Client: How does a small protein grip a site that mixes the polar backbone of a strand with greasy side chains from that strand and a nearby helix? My target is the regulatory subunit of aspartate carbamoyltransferase from Eubacteriales.

Target sequence: MLKITTIKKGIVMDHIKAGTGIKIFNHLELDKVEYPVALIMNVESSKLGRKDIIKIEDNVSLDYTFLRLLSPSITINIVEDERIVDKIKPTLPEKVVNIISCRNPRCITTIEKDIPQVFNLTSKAKGVYRCDYCYETSEFCNL

Starting minibinder, 76 residues: MMSDKEFIDEMLKEVEIFFAQGNEETPKEYSDKKNEELGIKLTLEFLEELFRKLSKDAIIVHVYPGGRFKVEVWAQ

Predicted complex (target, then binder):
Amino acid sequence: MLKITTIKKGIVMDHIKAGTGIKIFNHLELDKVEYPVALIMNVESSKLGRKDIIKIEDNVSLDYTFLRLLSPSITINIVEDERIVDKIKPTLPEKVVNIISCRNPRCITTIEKDIPQVFNLTSKAKGVYRCDYCYETSEFCNL
Amino acid sequence: MMSDKEFIDEMLKEVEIFFAQGNEETPKEYSDKKNEELGIKLTLEFLEELFRKLSKDAIIVHVYPGGRFKVEVWAQ
């Protein structure tokens, strides 16, 4: 069984669906930061089958706004003195541009590259977004 | 000129042939060599596809300031 090595302080992003950790890594530009980062891929998970994990070895302020859209099951753990001191579940943003893609294959935004993919949150309780072009709605975990 | 996706697809074919032929190089050694050739973003895409399709193992890519990388393969 793989165990994540303990960090002294920082952020552990866990329960990332396997294959989506690289999206978060790139979104947060973690290849350009001045602190150690680990991307751990293809980890066995009872909840997800397989997951990714991101370890950030510094307590930095990061923008979590879009992380649930990139990986719906993500949990964010703040670590101090080798133990979790806080857990963050990111909220869903009201409006999203070019982060997620429309599921409707007939939507112009899936066909034309120059058209921005725009979604608005229509139900906070259910996490439902509507595409601004074709008006199809979907739960964020399905986008 | 080859797009990033075409490049990754060609590398996956190469890996499938490489391991099917029983080569002595371990997946870690192969991954370390590719990281030096490709840079972090393409290496991460490659490793994700490789290990999801071909292995039960986990991969840890350590990224350090200054662009240094270290790749570990973990049996699970």
């Amino acid at each position: 069984m793989l165990k994540i090595t303990t960090i002294k302080k920082g952020i552990v992003m866990d329960h990332i669906k396997a294959g989506t950790g690289i999206k978060i890594f790139n979104h947060l530009e973690l290849d350009k930061v001045e602190y150690p980062v680990a991307l751990i891929m293809n980890v066995e998970s009872s909840k997800l089958g397989r997951k990714d994990i991101i370890k950030i070895e510094d307590n930095v302020s990061l923008d979590y706004t879009f992380l649930r859209l990139l990986s719906p099951s993500i949990t964010i753990n703040i670590v101090e003195d080798e133990r979790i001191v806080d857990k963050i579940k990111p909220t869903l943003p009201e409006k999203v541009v070019n982060i997620i893609s429309c599921r409707n294959p007939r939507c112009i935004t899936t066909i034309e590259k120059d058209i921005p993919q725009v979604f608005n949150l229509t139900s906070k309780a259910k996490g439902v977004y509507r595409c601004d072009y074709c008006y199809e709605t979907s739960e964020f975990c399905n986008l | 000129m080859m797009s990033d996706k075409e490049f990754i697809d060609e590398m996956l074919k190469e890996v499938e042939i490489f391991f099917a032929q029983g080569n002595e190089e371990t997946p870690k050694e192969y991954s370390d060599k590719k990281n030096e050739e490709l840079g972090i973003k393409l290496t991460l895409e490659f490793l994700e596809e490789l290990f999801r399709k071909l292995s039960k193992d986990a991969i840890i890519v350590h990224v350090y300031p200054g662009g240094r990388f270290k790749v570990e393969v973990w049996a699970q």

Consultant: It has to satisfy hydrogen bonds and fit a nonpolar surface at once. Your binder pairs its second strand with the target's strand and lays its third helix against the target's helix. All structures and outcomes here come from computation, with no experimental measurement. Each design is compared with the parent sequence, meaning the best one so far.

Client: What does V61N do? The binder's V61, in the second strand, shares a backbone hydrogen bond with target L39.

Consultant: The modelled interface deteriorates sharply, and no reliable binding pose emerges. Asparagine has the same backbone groups, but it favors strands less than valine and probably puts a polar amide in nonpolar surroundings.

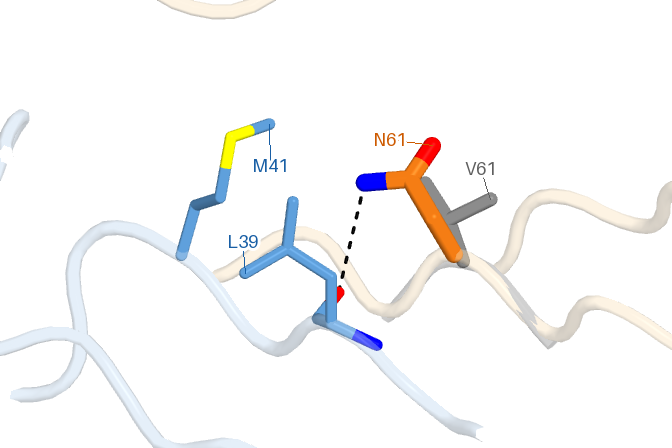
V61N beside target L39 and M41, with the old side chain gray, the new one orange and target residues blue. Only one of the repeated predictions is pictured each time, with dashes for its possible hydrogen bonds; a bond that most other predictions lack is treated as absent in the text.

Client: And P65I? This loop proline rests against target E34 and Y35.

Consultant: That brings a large predicted loss, leaving the binder's placement uncertain. Proline's ring may hold the loop after the pairing strand in a shape that isoleucine cannot maintain.

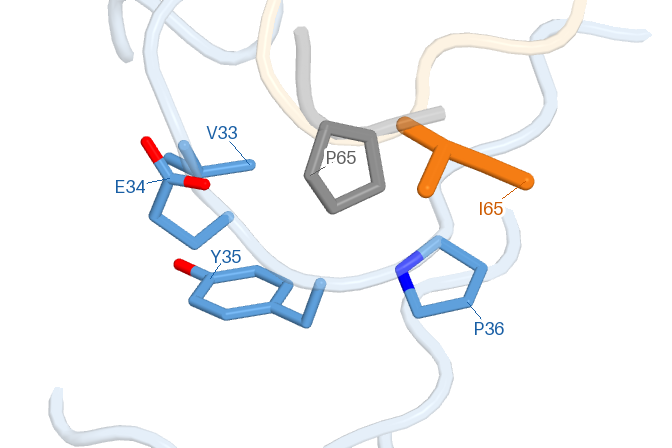
P65I with target V33, E34, Y35 and P36.

Client: What about L44F+S55I? The binder's L44, in the third helix, contacts target I22, F25 and L39, while its loop residue S55 hydrogen-bonds through the backbone to target N42.

Consultant: The pair is predicted to be strongly deleterious, and the complex cannot be modelled with confidence. The ring might crowd the helices, or isoleucine might distort the loop; the two effects cannot be separated.

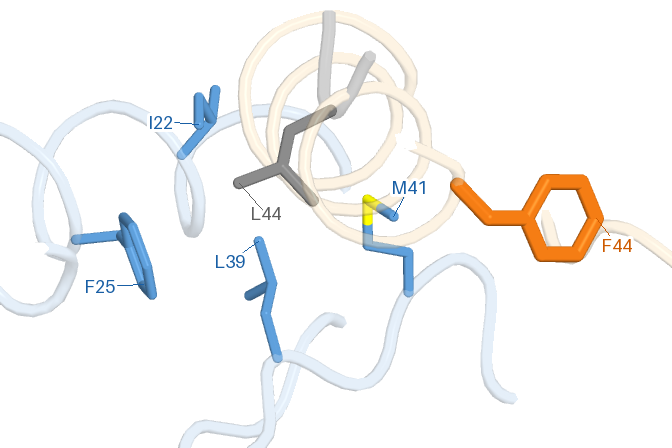
L44F laid onto the earlier design's pose, with target I22, F25, L39 and M41.

Client: How does G67A fare? The glycine, in the third strand, has no consistent contact with the target.

Consultant: The modelled interface improves, and this becomes the parent sequence. A67 only grazes target D31, but contacts shift elsewhere. Binder L42 gains target F25 and D31, and binder L47 gains target I22. Meanwhile binder K41 leaves target N26, and binder L44 leaves target F25 and L39. Alanine may stiffen the backbone and settle the binder a little differently.

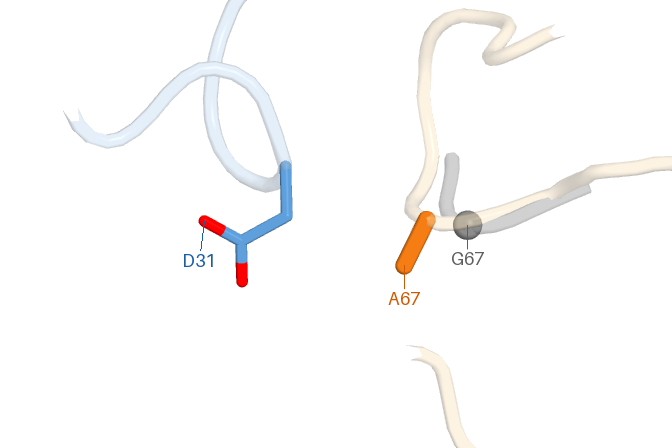
G67A beside target D31.

Client: What happens with V63L? This second-strand valine touches target F25 and V37 and pairs with the V37 backbone.

Consultant: It is expected to be a much weaker binder. Leucine keeps the backbone bond and target F25, but trades side-chain contact with V37 for D31, which binder L42 loses. The longer side chain seems to fit poorly where a compact, beta-branched one sits well.

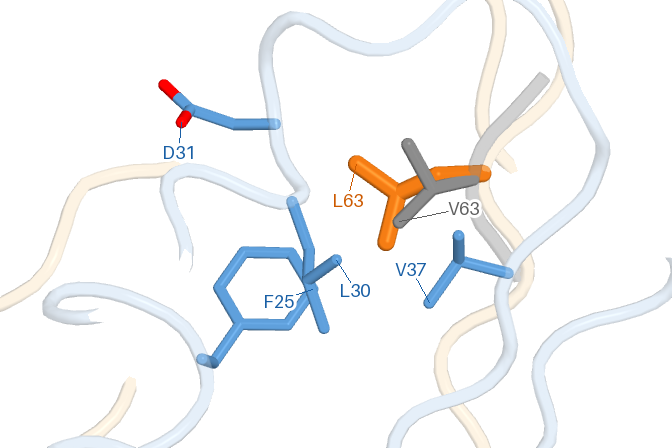
V63L with target F25, L30, D31 and V37.

Client: And F19D+L50K? F19, in the binder's first helix, brushes target M1, and L50, in its third, brushes target M41.

Consultant: This gives a predicted loss. Neither new residue holds a target contact. The backbone of binder K56 gains a hydrogen bond to target R50, but binder L42 and L47 lose the contacts that arrive with G67A. Replacing nonpolar residues with charges may disturb the binder's own packing, through either mutation or both.

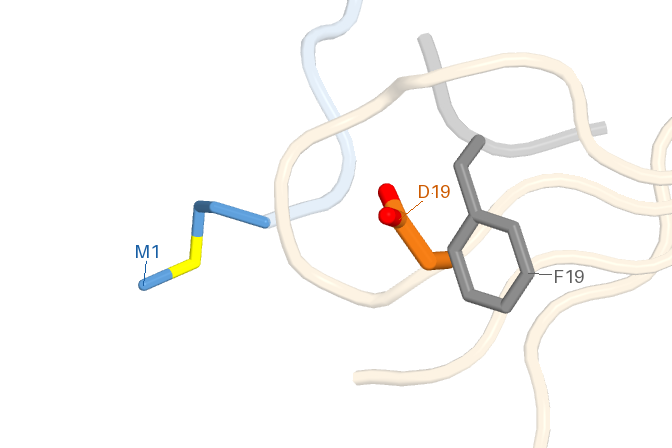
F19D beside target M1.

Client: What does Q76F do? The binder's terminal glutamine hydrogen-bonds to the backbone of target N42 and E44, and also leans on E44.

Consultant: The modelled interface deteriorates badly, with no dependable pose. A phenyl ring cannot replace the amide's hydrogen bonds, and it may be too bulky here.

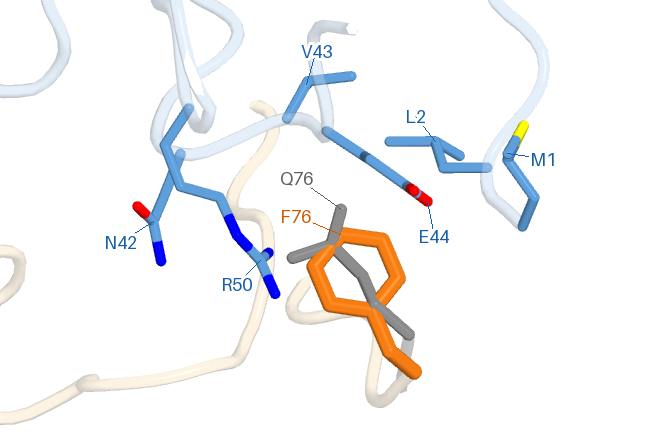
Q76F with target M1, L2, N42, V43, E44 and R50.

Client: What about A20E? This first-helix alanine makes only glancing contact with target M1.

Consultant: It is predicted to be neutral and is not carried forward. Glutamate finds no lasting partner on the target, so its charge probably stays in solvent.

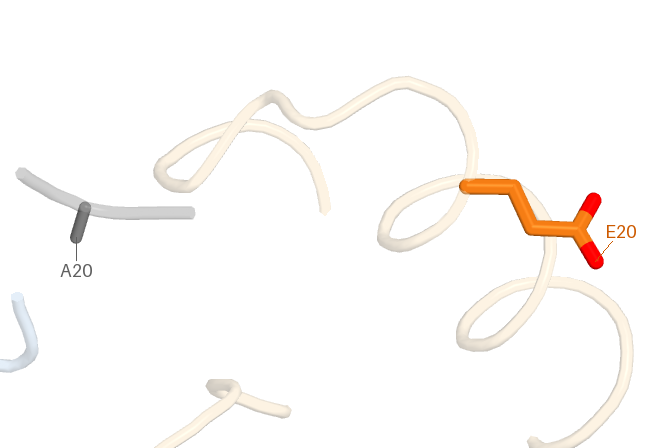
A20E, with the old binder laid onto the new pose and no target residue near enough to draw.

Client: How does I60M fare? From the second strand, the isoleucine contacts target L2 and I40.

Consultant: The predicted loss is large. Methionine keeps target I40 but loses L2, and binder L42 parts from target D31. Isoleucine's branched shape may both support the strand and bridge those two nonpolar side chains better than flexible methionine.

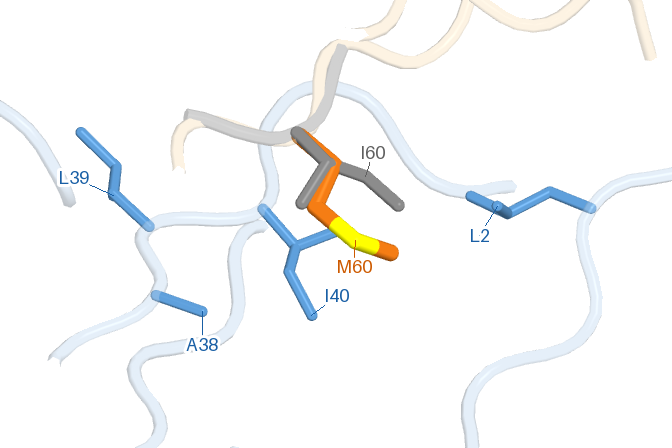
I60M with target L2, A38, L39 and I40.

Client: And V63A, at the valine that lies against target F25 and V37?

Consultant: This one is expected to be a weaker binder. Alanine retains the backbone bond and the contact with target F25, but no longer packs against V37. Leucine loses that packing too, which suggests that the position needs valine's particular shape.

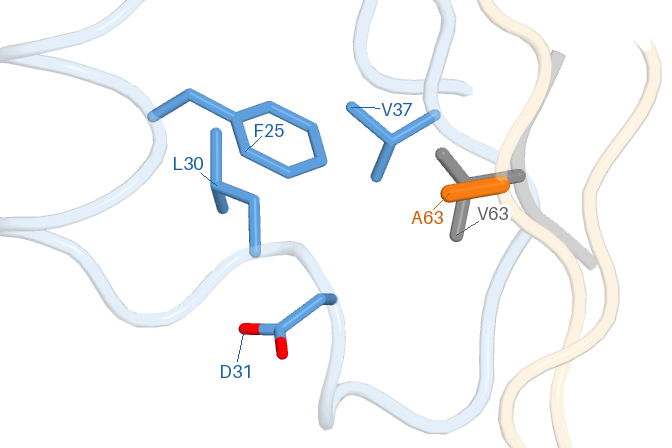
V63A with target F25, L30, D31 and V37.

Client: What happens with A58F+H62S? Both sit in the second strand, where A58 lightly touches target L2, M41, N42 and V43, and H62 skims target V37 and A38.

Consultant: Together they are predicted to be highly deleterious, and no convincing bound arrangement appears. Phenylalanine may not fit the space around alanine, or serine may weaken the strand. Neither can be blamed alone.

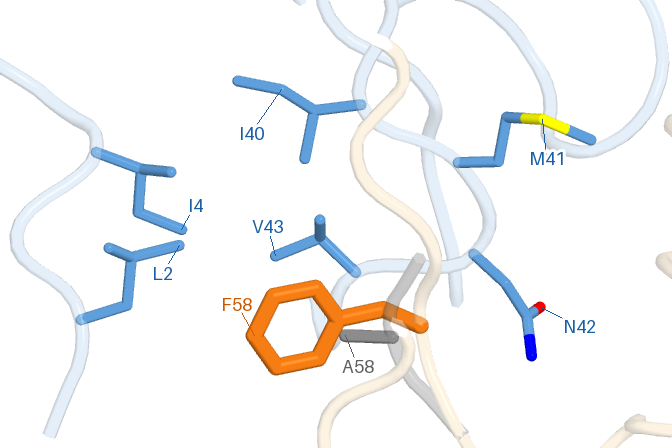
A58F with target L2, I4, I40, M41, N42 and V43.

Client: What about D57Y+Q76N? The backbone of binder loop residue D57 bonds to target N42, and Q76 bonds to the backbone of target N42 and E44.

Consultant: There is a large predicted gain, and both mutations join G67A in the parent sequence. Y57 keeps the backbone bond. N76 still bonds to the target's N42 backbone, but leaves E44 to hydrogen-bond and pack with target R50. Binder L44 gains target N26, while binder E48 loses target I22 and binder P65 loses target Y35. The shorter amide may suit the space beside R50, though removing aspartate's charge or adding tyrosine's ring could also matter, so the credit belongs to the pair.

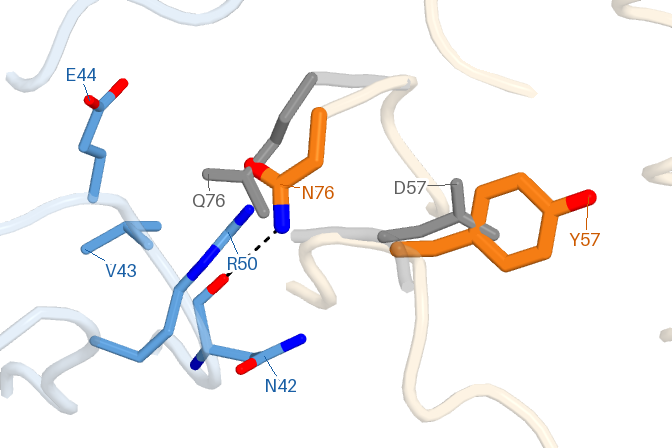
D57Y+Q76N with target N42, V43, E44 and R50.

Client: What does A75L do? This loop alanine makes no regular contact with the target.

Consultant: The modelled interface is about as good as before, so alanine stays. Leucine does not engage the target either. Binder A58 gains target V43, binder I60 loses target L2, and N76 loses its hydrogen bond to target R50, which cautions against treating either lost contact as essential.

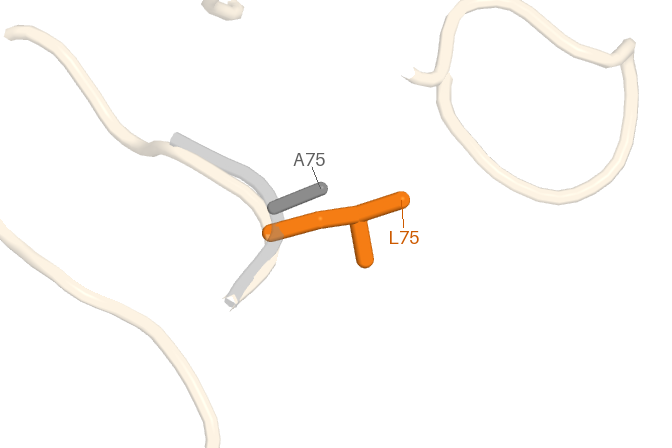
A75L, with no target residue near enough to draw.

Client: And F51D? From the third helix, this ring covers target A18, G19, I22, M41 and N42.

Consultant: It is predicted to be neutral, and the parent sequence keeps phenylalanine. Aspartate touches only target I22 and M41. The contacts do not explain why a smaller, charged side chain is tolerated here.

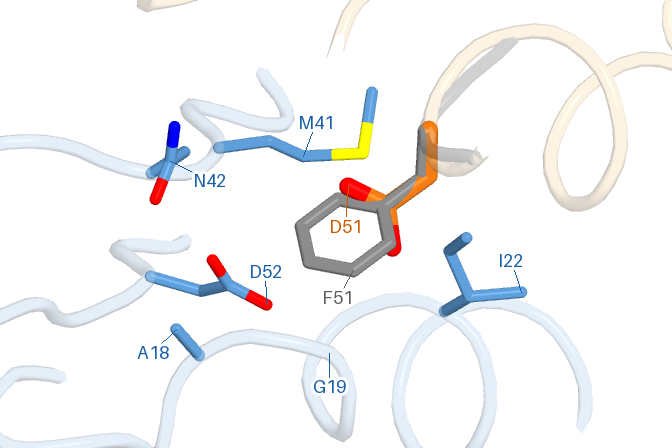
F51D with target A18, G19, I22, M41, N42 and D52.

Client: How does Y57F+W74L fare? Y57 has its backbone bond to target N42, and W74, in the binder's third strand, lies against target M1 and L2.

Consultant: The modelled interface deteriorates. F57 keeps the backbone bond, while L74 reaches target L2 but not M1. Binder I60 loses target L2, although binder E48 and P65 regain target I22 and Y35, respectively. Thinner coverage of the target's N-terminus is a plausible cause, but the missing tyrosine hydroxyl could contribute.

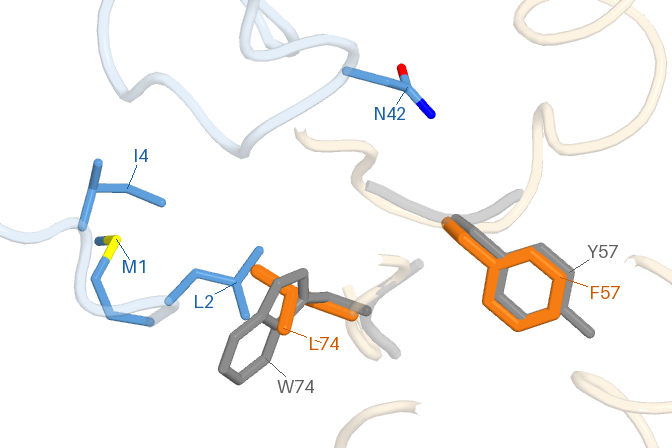
Y57F+W74L with target M1, L2, I4 and N42.

Client: What about L47W? This third-helix leucine nestles among target I22, F25 and L39.

Consultant: That is expected to be a far weaker binder. Of those partners, tryptophan keeps only I22. New contacts elsewhere do not compensate: binder E24 bonds to the backbone of target M1, and binder Y64 and P65 meet target P36 and Y35, respectively. The indole is probably too large for the hollow that leucine fills.

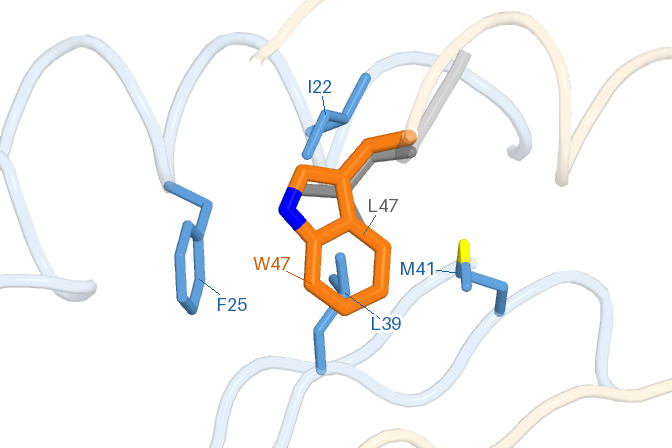
L47W with target I22, F25, L39 and M41.

Client: What happens with I59F? This second-strand isoleucine pairs with the backbone of target M41 and packs against that residue.

Consultant: A large loss is predicted. Phenylalanine keeps both interactions, while binder L44 gains target I22 and binder A58 gains target V43, so the contacts do not account for it. Strain from fitting a ring there is one possibility.

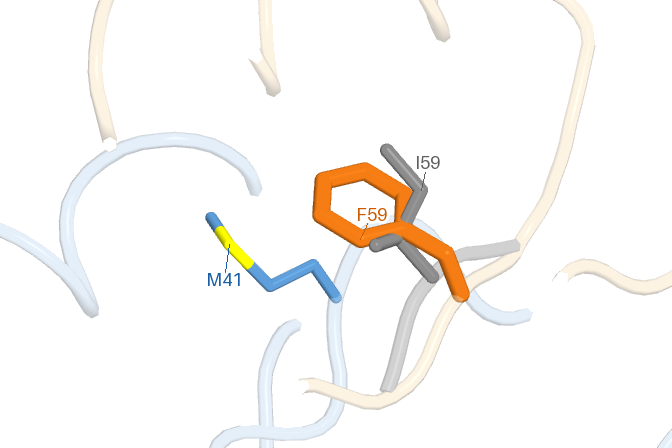
I59F beside target M41.

Client: Which design comes out best overall?

Consultant: The one carrying G67A+D57Y+Q76N. Its interface is modelled with confidence, and it is expected to be a much stronger binder than the starting design.

Final sequence: MMSDKEFIDEMLKEVEIFFAQGNEETPKEYSDKKNEELGIKLTLEFLEELFRKLSKYAIIVHVYPGARFKVEVWAN

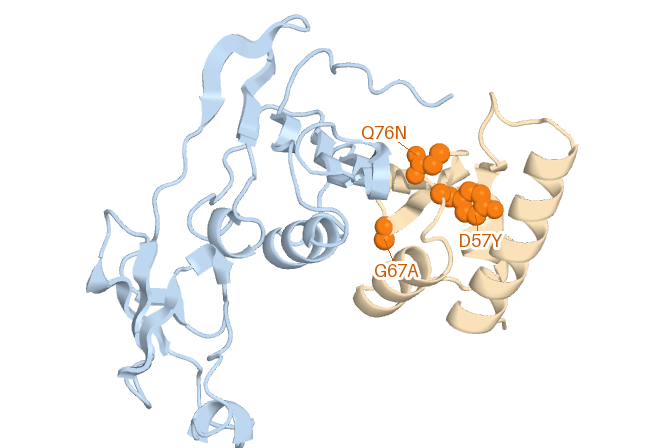
The whole final complex, with the target pale blue, the binder pale orange and the side chains of G67A+D57Y+Q76N as orange spheres.

Client: So what does this target want from a binder?

Consultant: The predictions favor a strand that pairs with target V37, L39 and M41 and carries beta-branched, nonpolar side chains: the binder's I59, I60, V61 and V63, followed by proline at 65. Shape appears to matter as much as greasiness, since even I60M and V63L bring large predicted losses. Beside the strand, they favor leucine at binder position 47 against target I22, F25 and L39, and alanine over glycine at binder position 67.

Near target N42 and R50, they favor asparagine at binder position 76 together with tyrosine at 57. Tryptophan at 74 seems worth keeping over target M1 and L2, though that evidence also comes from paired mutations. Binder positions 20, 51 and 75 tolerate the replacements tried, despite the broad contact that F51 makes.

The predictions argue against aromatic rings at binder positions 47, 59 and 76, a polar amide at 61, and either lengthening or trimming the valine at 63.